# Substitutions in a minibinder against a molybdopterin synthase sulfur carrier subunit

The target was the molybdopterin synthase sulfur carrier subunit from Strongyloidea.

Target sequence: MGEEVEVRVLFFGKARELMECEEVKTRLPRVLPYEKLKEMIFTQLFEALNCISASCVLAVDLKYANKDEIVKLNPLSEIAVIPPLSGG

Starting binder sequence: SNAFLDALGLSPREQFLVILENERREMRRELARLRRAAAAAGGAEAAELRRRIRNVEQYIANLQQVHDYYDRRR

Modelled complex:
């Protein structure tokens, strides 16, 4: 069984500004907890996004994910990084 | 919620667009409330309200950007 899949990560708002691009491709585990996905996106993979990590939400394949959810990804999966209201 | 939109027979894309549209509408209502409050306030209170207004305006723009991306994809 393959453990990782290549997915598209899409950046909006401040995330797009920080990344200086609209989209990147990256490899992620096919199955992982939502909180682990956030950790990988904001801490491990895209260092530029660390400063907004607490304020962003992720939409996976057109659905917002719950914090207790197990995320399942496939090769055509899209992960939208959406900054919500900031505190400052 | 998603359960309600599933019952209406909307596709995942249509459901996401509806959620974004509803959130934008709610944020425009909040913006109107903040603008009224800022017009009535003075000093540090007004400055803080104007900062919150900018944050809500940015969020509305972010939601529009997301909506436009997925709307174009049919």
């Amino acid at each position: 069984m393959g453990e990782e899949v290549e997915v598209r990560v899409l950046f909006f708002g401040k995330a797009r500004e920080l990344m200086e691009c609209e989209e990147v491709k990256t490899r992620l585990p096919r199955v992982l907890p939502y909180e682990k996905l956030k950790e990988m996106i904001f801490t491990q993979l895209f260092e530029a996004l660390n400063c907004i990590s607490a304020s962003c939400v992720l939409a996976v394949d057109l659905k917002y994910a719950n914090k207790d959810e197990i995320v399942k990804l496939n090769p055509l999966s899209e992960i939208a990084v959406i900054p919500p209201l900031s505190g400052g | 919620s998603n359960a309600f939109l599933d019952a209406l027979g909307l596709s995942p894309r249509e459901q996401f667009l509806v959620i974004l549209e509803n959130e934008r509408r709610e944020m425009r209502r909040e913006l109107a409330r903040l603008r009224r409050a800022a017009a009535a306030a003075g000093g540090a209170e007004a400055a803080e309200l104007r900062r919150r207004i900018r944050n809500v305006e940015q969020y509305i723009a972010n939601l529009q950007q997301v909506h436009d991306y997925y709307d174009r994809r049919r």

All structures and effects on binding were computed rather than measured, reflecting a prediction model's assessment of each interface.

## Design 1

Arg25Ala + Asn62Asp ranked higher than the starting binder and became the reference. Position 25, in helix 2, had no persistent target contact in either form. In helix 3, Asn62 had hydrogen-bonded to the backbone of target Pro83, whereas Asp62 only grazed target Gly13 and Pro83. Binder Asn55 gained packing against target Ser86, which may have offset the lost bond, but neither substitution could be credited alone.

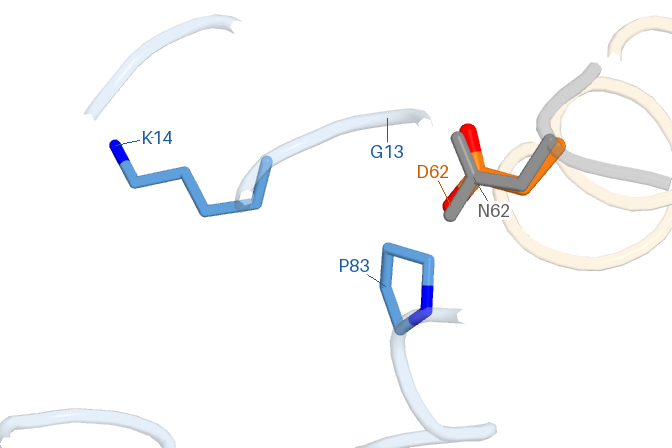
Asn62Asp, with the old side chain in gray, the new one in orange, and target Gly13, Lys14 and Pro83 in blue. These views use one predicted model apiece and draw its polar contacts as dashes; the text follows the consensus of the predictions, so the two can differ.

## Design 2

Phe16Ile + Arg73Tyr ranked far lower than the reference, and the binder could not be placed reliably. Phe16, in helix 2, had rested against target Ala59, Leu62 and Tyr64. Arg73, in the terminal loop, had formed a salt bridge with target Glu78, although it also lay near the like-charged target Arg8. Losing either the aromatic packing or the ion pair could have been responsible.

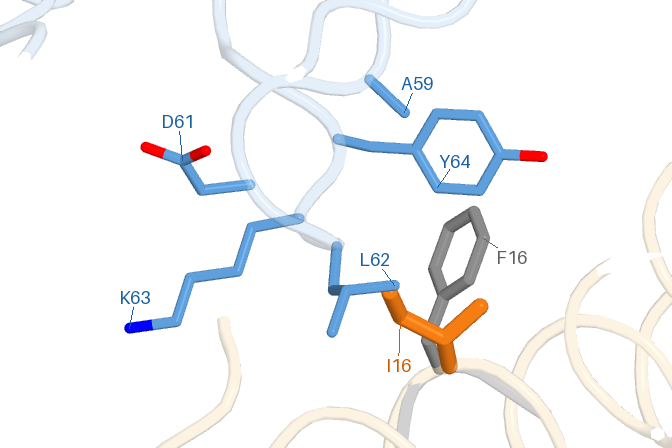
Phe16Ile laid onto the reference pose, with target Ala59, Leu62 and Tyr64.

## Design 3

Ala3Pro + Glu21Ser was predicted to be tolerated, ranking about level with the reference, and was not carried forward. Neither position engaged the target before or after. Proline usually disrupts helices, but was probably easier to accommodate at the beginning of helix 1.

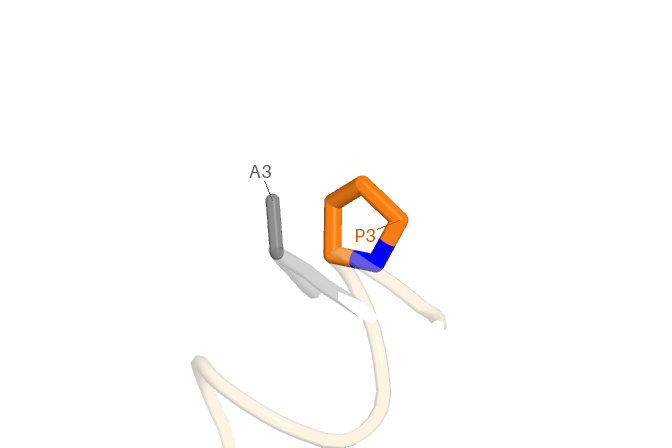
Ala3Pro, with no target residue close enough to draw.

## Design 4

Asn22Ala + Ala38Leu left the ranking essentially unchanged, and the reference was kept. Both helix 2 positions lacked stable target contacts in either form, and alanine and leucine generally fit helices well.

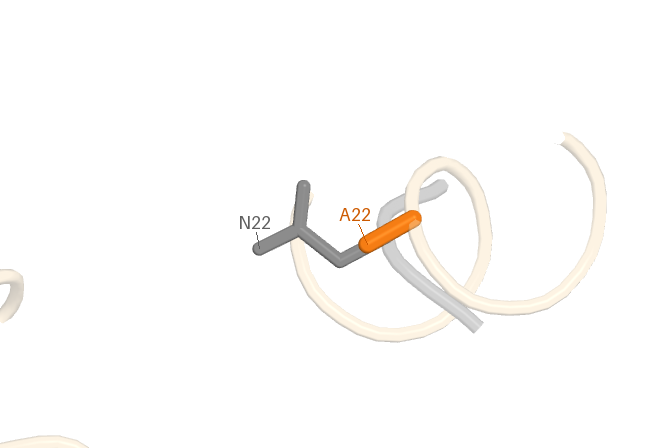
Asn22Ala, with no target residue nearby.

## Design 5

Ile19Gln + Leu20Asp was predicted to be severely damaging and gave no dependable model of the complex. From helix 2, Ile19 had packed against target Tyr64, while Leu20 had brushed the same residue. An amide and a carboxylate are costly to remove from water and were probably poor replacements beside this aromatic ring.

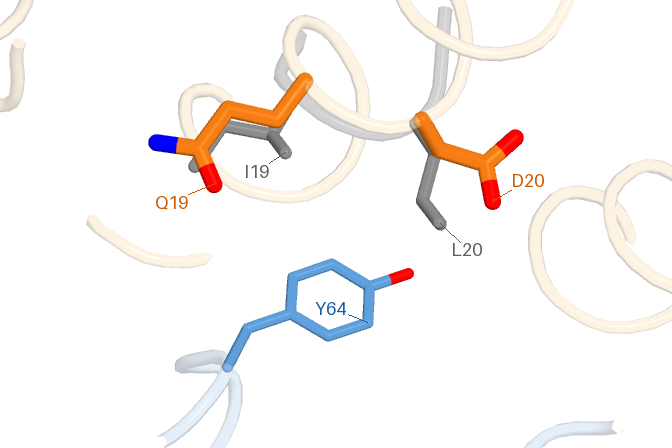
Ile19Gln + Leu20Asp beside target Tyr64.

## Design 6

With Tyr59Phe + Tyr70Leu, both in helix 3, the binder ranked much lower. Phe59 still lay against target Pro84 and Leu85, Leu70 still met target Leu62, and binder Glu23 gained a hydrogen bond to target Tyr64. The contacts therefore did not explain the drop, although the missing hydroxyl at 59 or the smaller side chain at 70 may have mattered.

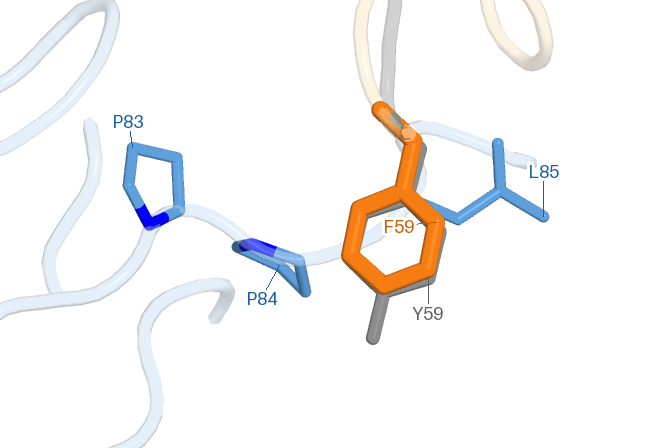
Tyr59Phe with target Pro83, Pro84 and Leu85.

## Design 7

Arg13Pro + Leu20His ranked lower than the reference. Both helix 2 positions made closer contact than before: Pro13 packed against target Leu62, and His20 packed against and hydrogen-bonded to target Tyr64. However, binder Ile19 lost its packing with that tyrosine. This loss, or helix strain from proline, may have outweighed the gains.

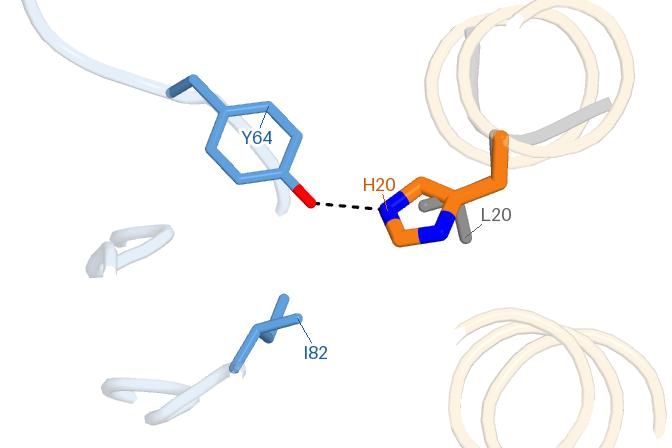
Leu20His with target Tyr64 and Ile82.

## Design 8

Glu23Arg + Asp62Glu + Val66Arg was predicted to be highly damaging and left the binding mode uncertain. Binder Glu23, in helix 2, had made no lasting contact, and Asp62 only marginal ones. Val66, in helix 3, had sat against target Phe12 and Ile82, so a long, charged arginine on this nonpolar patch was the most plausible cause.

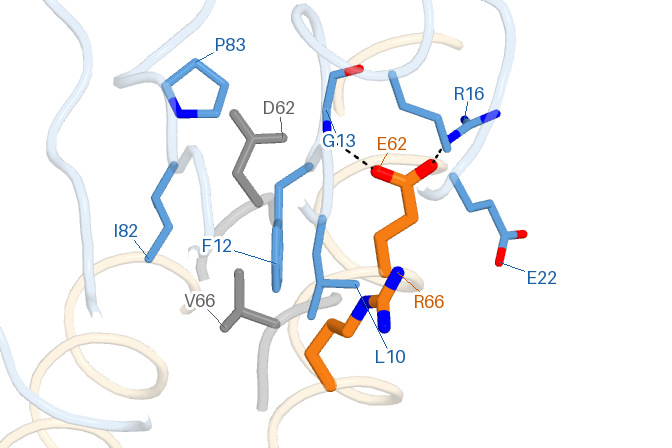
Asp62Glu + Val66Arg with target Phe12, Gly13, Ile82 and Pro83.

## Design 9

Phe16Ile + Leu63Ile ranked far lower, with no reliable placement on the target. Leu63, in helix 3, had only skimmed target Tyr64 and Ile82, whereas Phe16 had been well packed. The recurrence of Phe16Ile from design 2 suggested that a branched aliphatic side chain could not replace the ring, although it was never tested alone.

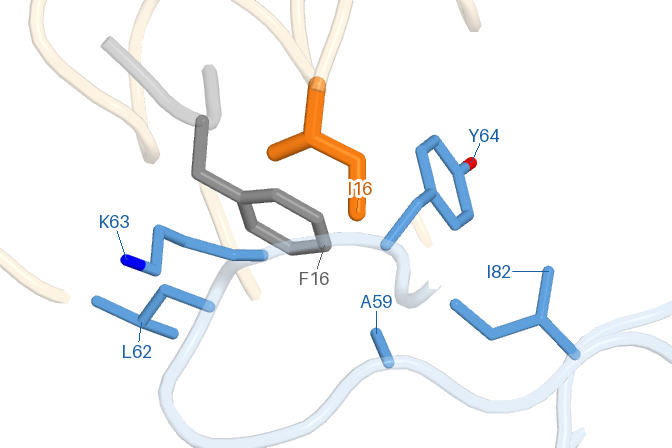
Phe16Ile with target Ala59, Leu62, Tyr64 and Ile82.

## Design 10

Phe16Tyr + Arg52Ile was predicted to be strongly damaging, and no well-defined complex emerged. Arg52, in helix 3, had no regular target partner, which pointed toward position 16. Tyrosine kept the ring, but its hydroxyl may have been too polar or bulky for the site formed by target Ala59, Leu62 and Tyr64.

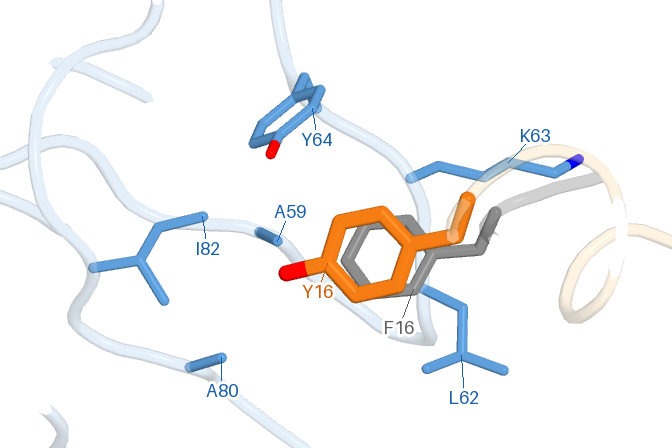
Phe16Tyr with target Ala59, Leu62, Tyr64 and Ala80.

## Design 11

Pro12Glu + Asp62Leu + Val66Met ranked far below the reference. Glu12, in helix 2, kept proline's light contact with target Leu62 and also approached the like-charged target Asp61. Leu62 of the binder packed against target Phe12, Gly13 and Pro83, and Met66 retained valine's partners.

Elsewhere, binder Phe16, Ile19 and Asn55 lost their packing against target Ala59, Tyr64 and Ser86, respectively. The larger helix 3 side chains may have shifted the binder, gaining local contact at the expense of overall fit.

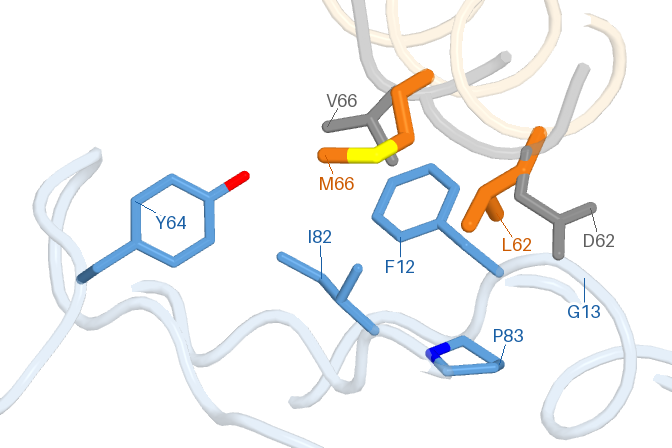
Asp62Leu + Val66Met with target Phe12, Gly13, Ile82 and Pro83.

## Design 12

Pro12Val + Ile19Val + Tyr69Glu was predicted to be very damaging, leaving the binder's position unresolved. Tyr69, in helix 3, had hydrogen-bonded to target Arg8 and covered target Leu10 and Phe12. Glutamate could in principle pair with the arginine, but offered no ring for those nonpolar strand residues. Shortening Ile19 may also have weakened packing with target Tyr64, while Pro12 had been peripheral.

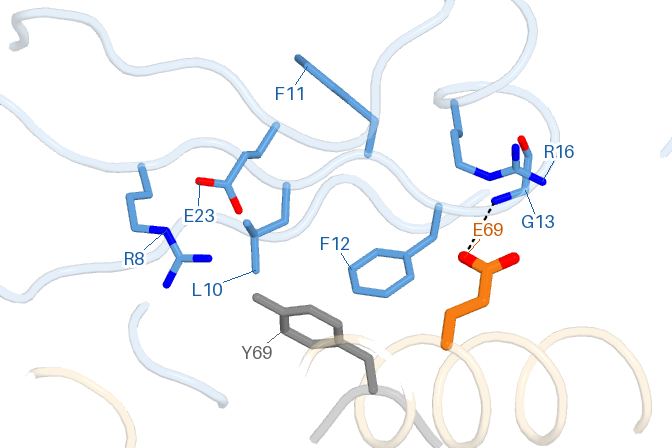
Tyr69Glu with target Arg8, Leu10 and Phe12.

## Design 13

Ile19Met + Glu23Met + Tyr69Gln ranked much lower and produced no trustworthy pose. As in design 12, the side chains facing target Tyr64 and target Leu10 and Phe12 changed together, so their effects could not be separated. Flexible methionine and glutamine probably reproduced the shapes of Ile19 and Tyr69 poorly.

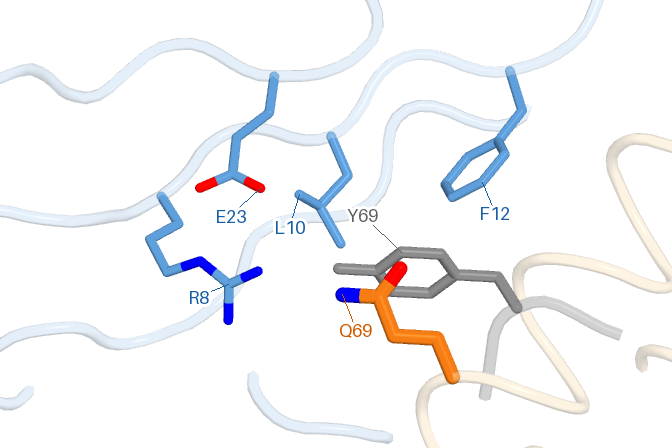
Tyr69Gln with target Arg8, Leu10, Phe12 and Glu23.

## Design 14

Met27Ala + His67Tyr was predicted to be tolerated, but offered no clear gain and was not retained. Shortening Met27 in helix 2 removed only a glancing contact with target Leu85. Position 67, in helix 3, did not engage the target with either side chain.

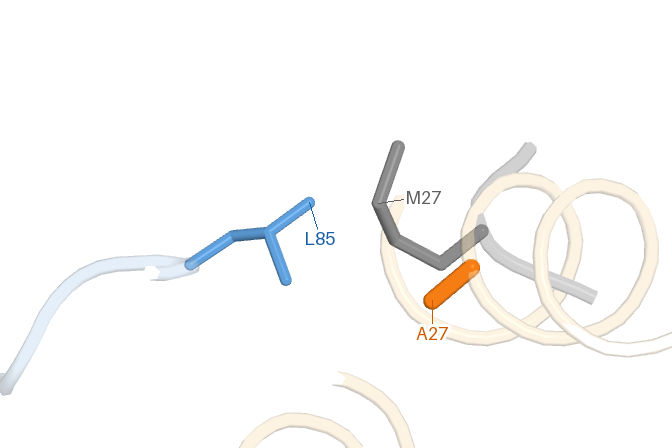
Met27Ala near target Leu85.

## Design 15

Asn55Thr + Val66Ile + Tyr70His, all in helix 3, ranked lower. Thr55 still packed against target Ser86 but lacked asparagine's hydrogen bond to its backbone. Ile66 stayed on target Phe12 and Ile82. His70 kept contact with target Leu62, reached target Phe12 and hydrogen-bonded to target Glu78, while binder Asp62 settled against target Pro83. The lost backbone bond or extra bulk at 66 may have outweighed these additions, but the contacts gave no clear explanation.

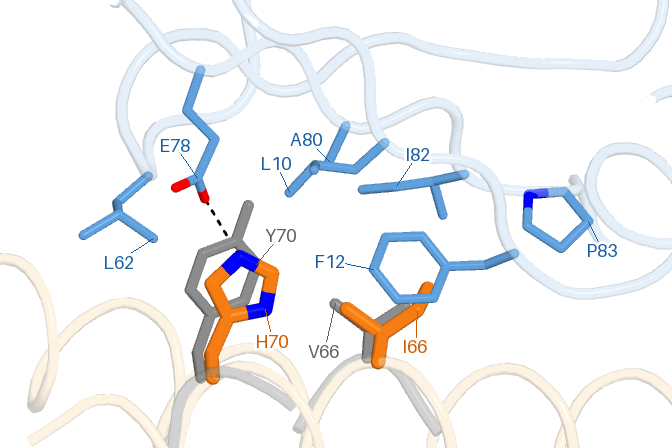
Val66Ile + Tyr70His with target Phe12, Leu62, Glu78 and Ile82.

## Design 16

Pro12Phe + Phe16Val + Tyr69His was predicted to be severely damaging, and the complex could not be modelled with confidence. Smaller residues replaced both Phe16 and Tyr69, probably reducing coverage around target Tyr64 and Phe12. Any effect of the added ring at position 12, previously just touching target Leu62, could not be distinguished.

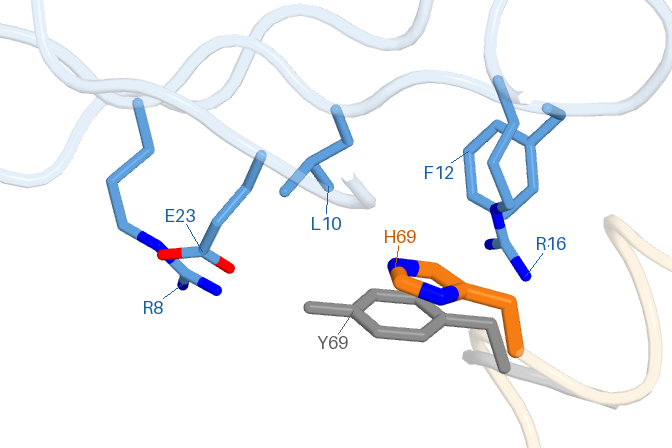
Tyr69His laid onto the reference pose, with target Arg8, Leu10 and Phe12.

## Design 17

The binder carrying Glu23Phe + Asp62Val + Val66Trp ranked far lower and had no dependable bound orientation. Binder positions 23 and 62 had contributed little direct contact. Tryptophan was probably too large for valine's place against target Phe12 and Ile82, consistent with the lower ranking of each earlier design that enlarged position 66.

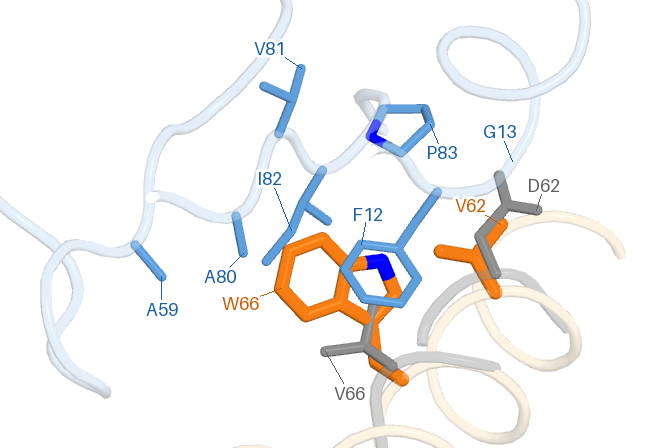
Asp62Val + Val66Trp laid onto the reference pose, with target Phe12, Gly13, Ile82 and Pro83.

## Design 18

Val18Thr + Arg24Met + Ala38Leu was predicted to be strongly advantageous and became the reference. None of these helix 2 positions held a stable target contact before or after. However, binder Ile19 and Glu23 gained packing against target Leu85, and the same glutamate hydrogen-bonded to the backbone of target Ser86. Binder Asn55 and Tyr59 lost their packing against target Ser86 and Leu85, respectively.

The effect thus appeared indirect, with helix 2 taking a larger share of this target loop. Ala38Leu had accompanied no change in design 4, hinting at a role for the other substitutions without isolating either.

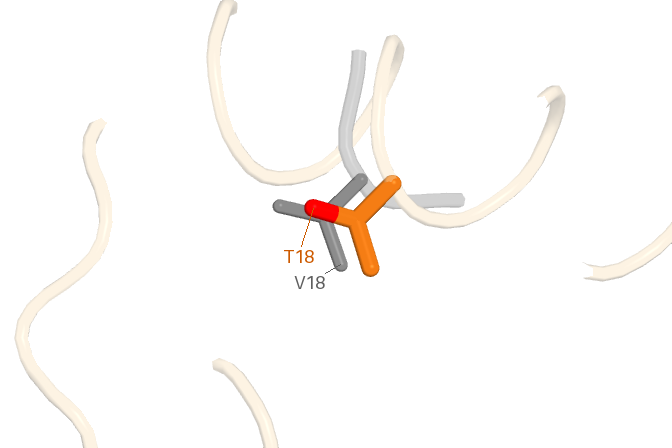
Val18Thr, with no target residue within drawing range.

## Final design and target preferences

Design 18 was the best overall and ranked far higher than the starting binder. It carried Val18Thr + Arg24Met + Arg25Ala + Ala38Leu + Asn62Asp, and its interface was predicted with confidence.

Final binder sequence: SNAFLDALGLSPREQFLTILENEMAEMRRELARLRRALAAAGGAEAAELRRRIRNVEQYIADLQQVHDYYDRRR

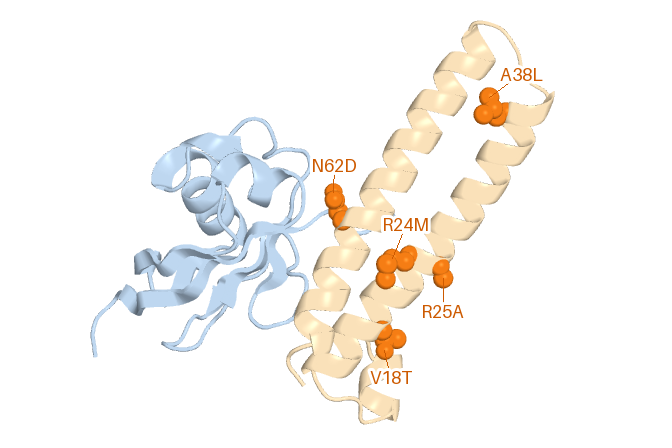
The final complex, with the target in pale blue, the binder in pale orange and side chains differing from the start as orange spheres.

The predictions favored closely fitted nonpolar side chains at the center of the interface. On binder helix 2, these were Phe16 against target Ala59, Leu62, Tyr64 and Ile82, and aliphatic Ile19 and Leu20 against target Tyr64. On helix 3, they were a compact Val66 against target Phe12 and Ile82, the ring of Tyr69 over target Leu10 and Phe12, and that of Tyr70 against target Leu62.

Polar groups completed the modelled interface. Binder Gln65 hydrogen-bonded to the backbone of target Gly13, Tyr69 bonded to target Arg8, and Arg73 paired with target Glu78. At the target's terminal loop, binder Glu23 bonded to target Ser86, and Tyr59 to the backbone of target Pro84 and Ser86, supporting retention of its hydroxyl. Binder Ile19, Met27, Asp62 and Leu63 added packing along this loop.

Although substitutions were always tested in combination, the predictions argued against replacing Phe16 even with tyrosine, altering Ile19 or the interface tyrosines, making position 20 polar, or enlarging Val66. Additional local contacts did not ensure a higher ranking. The favored designs preserved the central side chains and changed positions at or beyond the edge of the interface.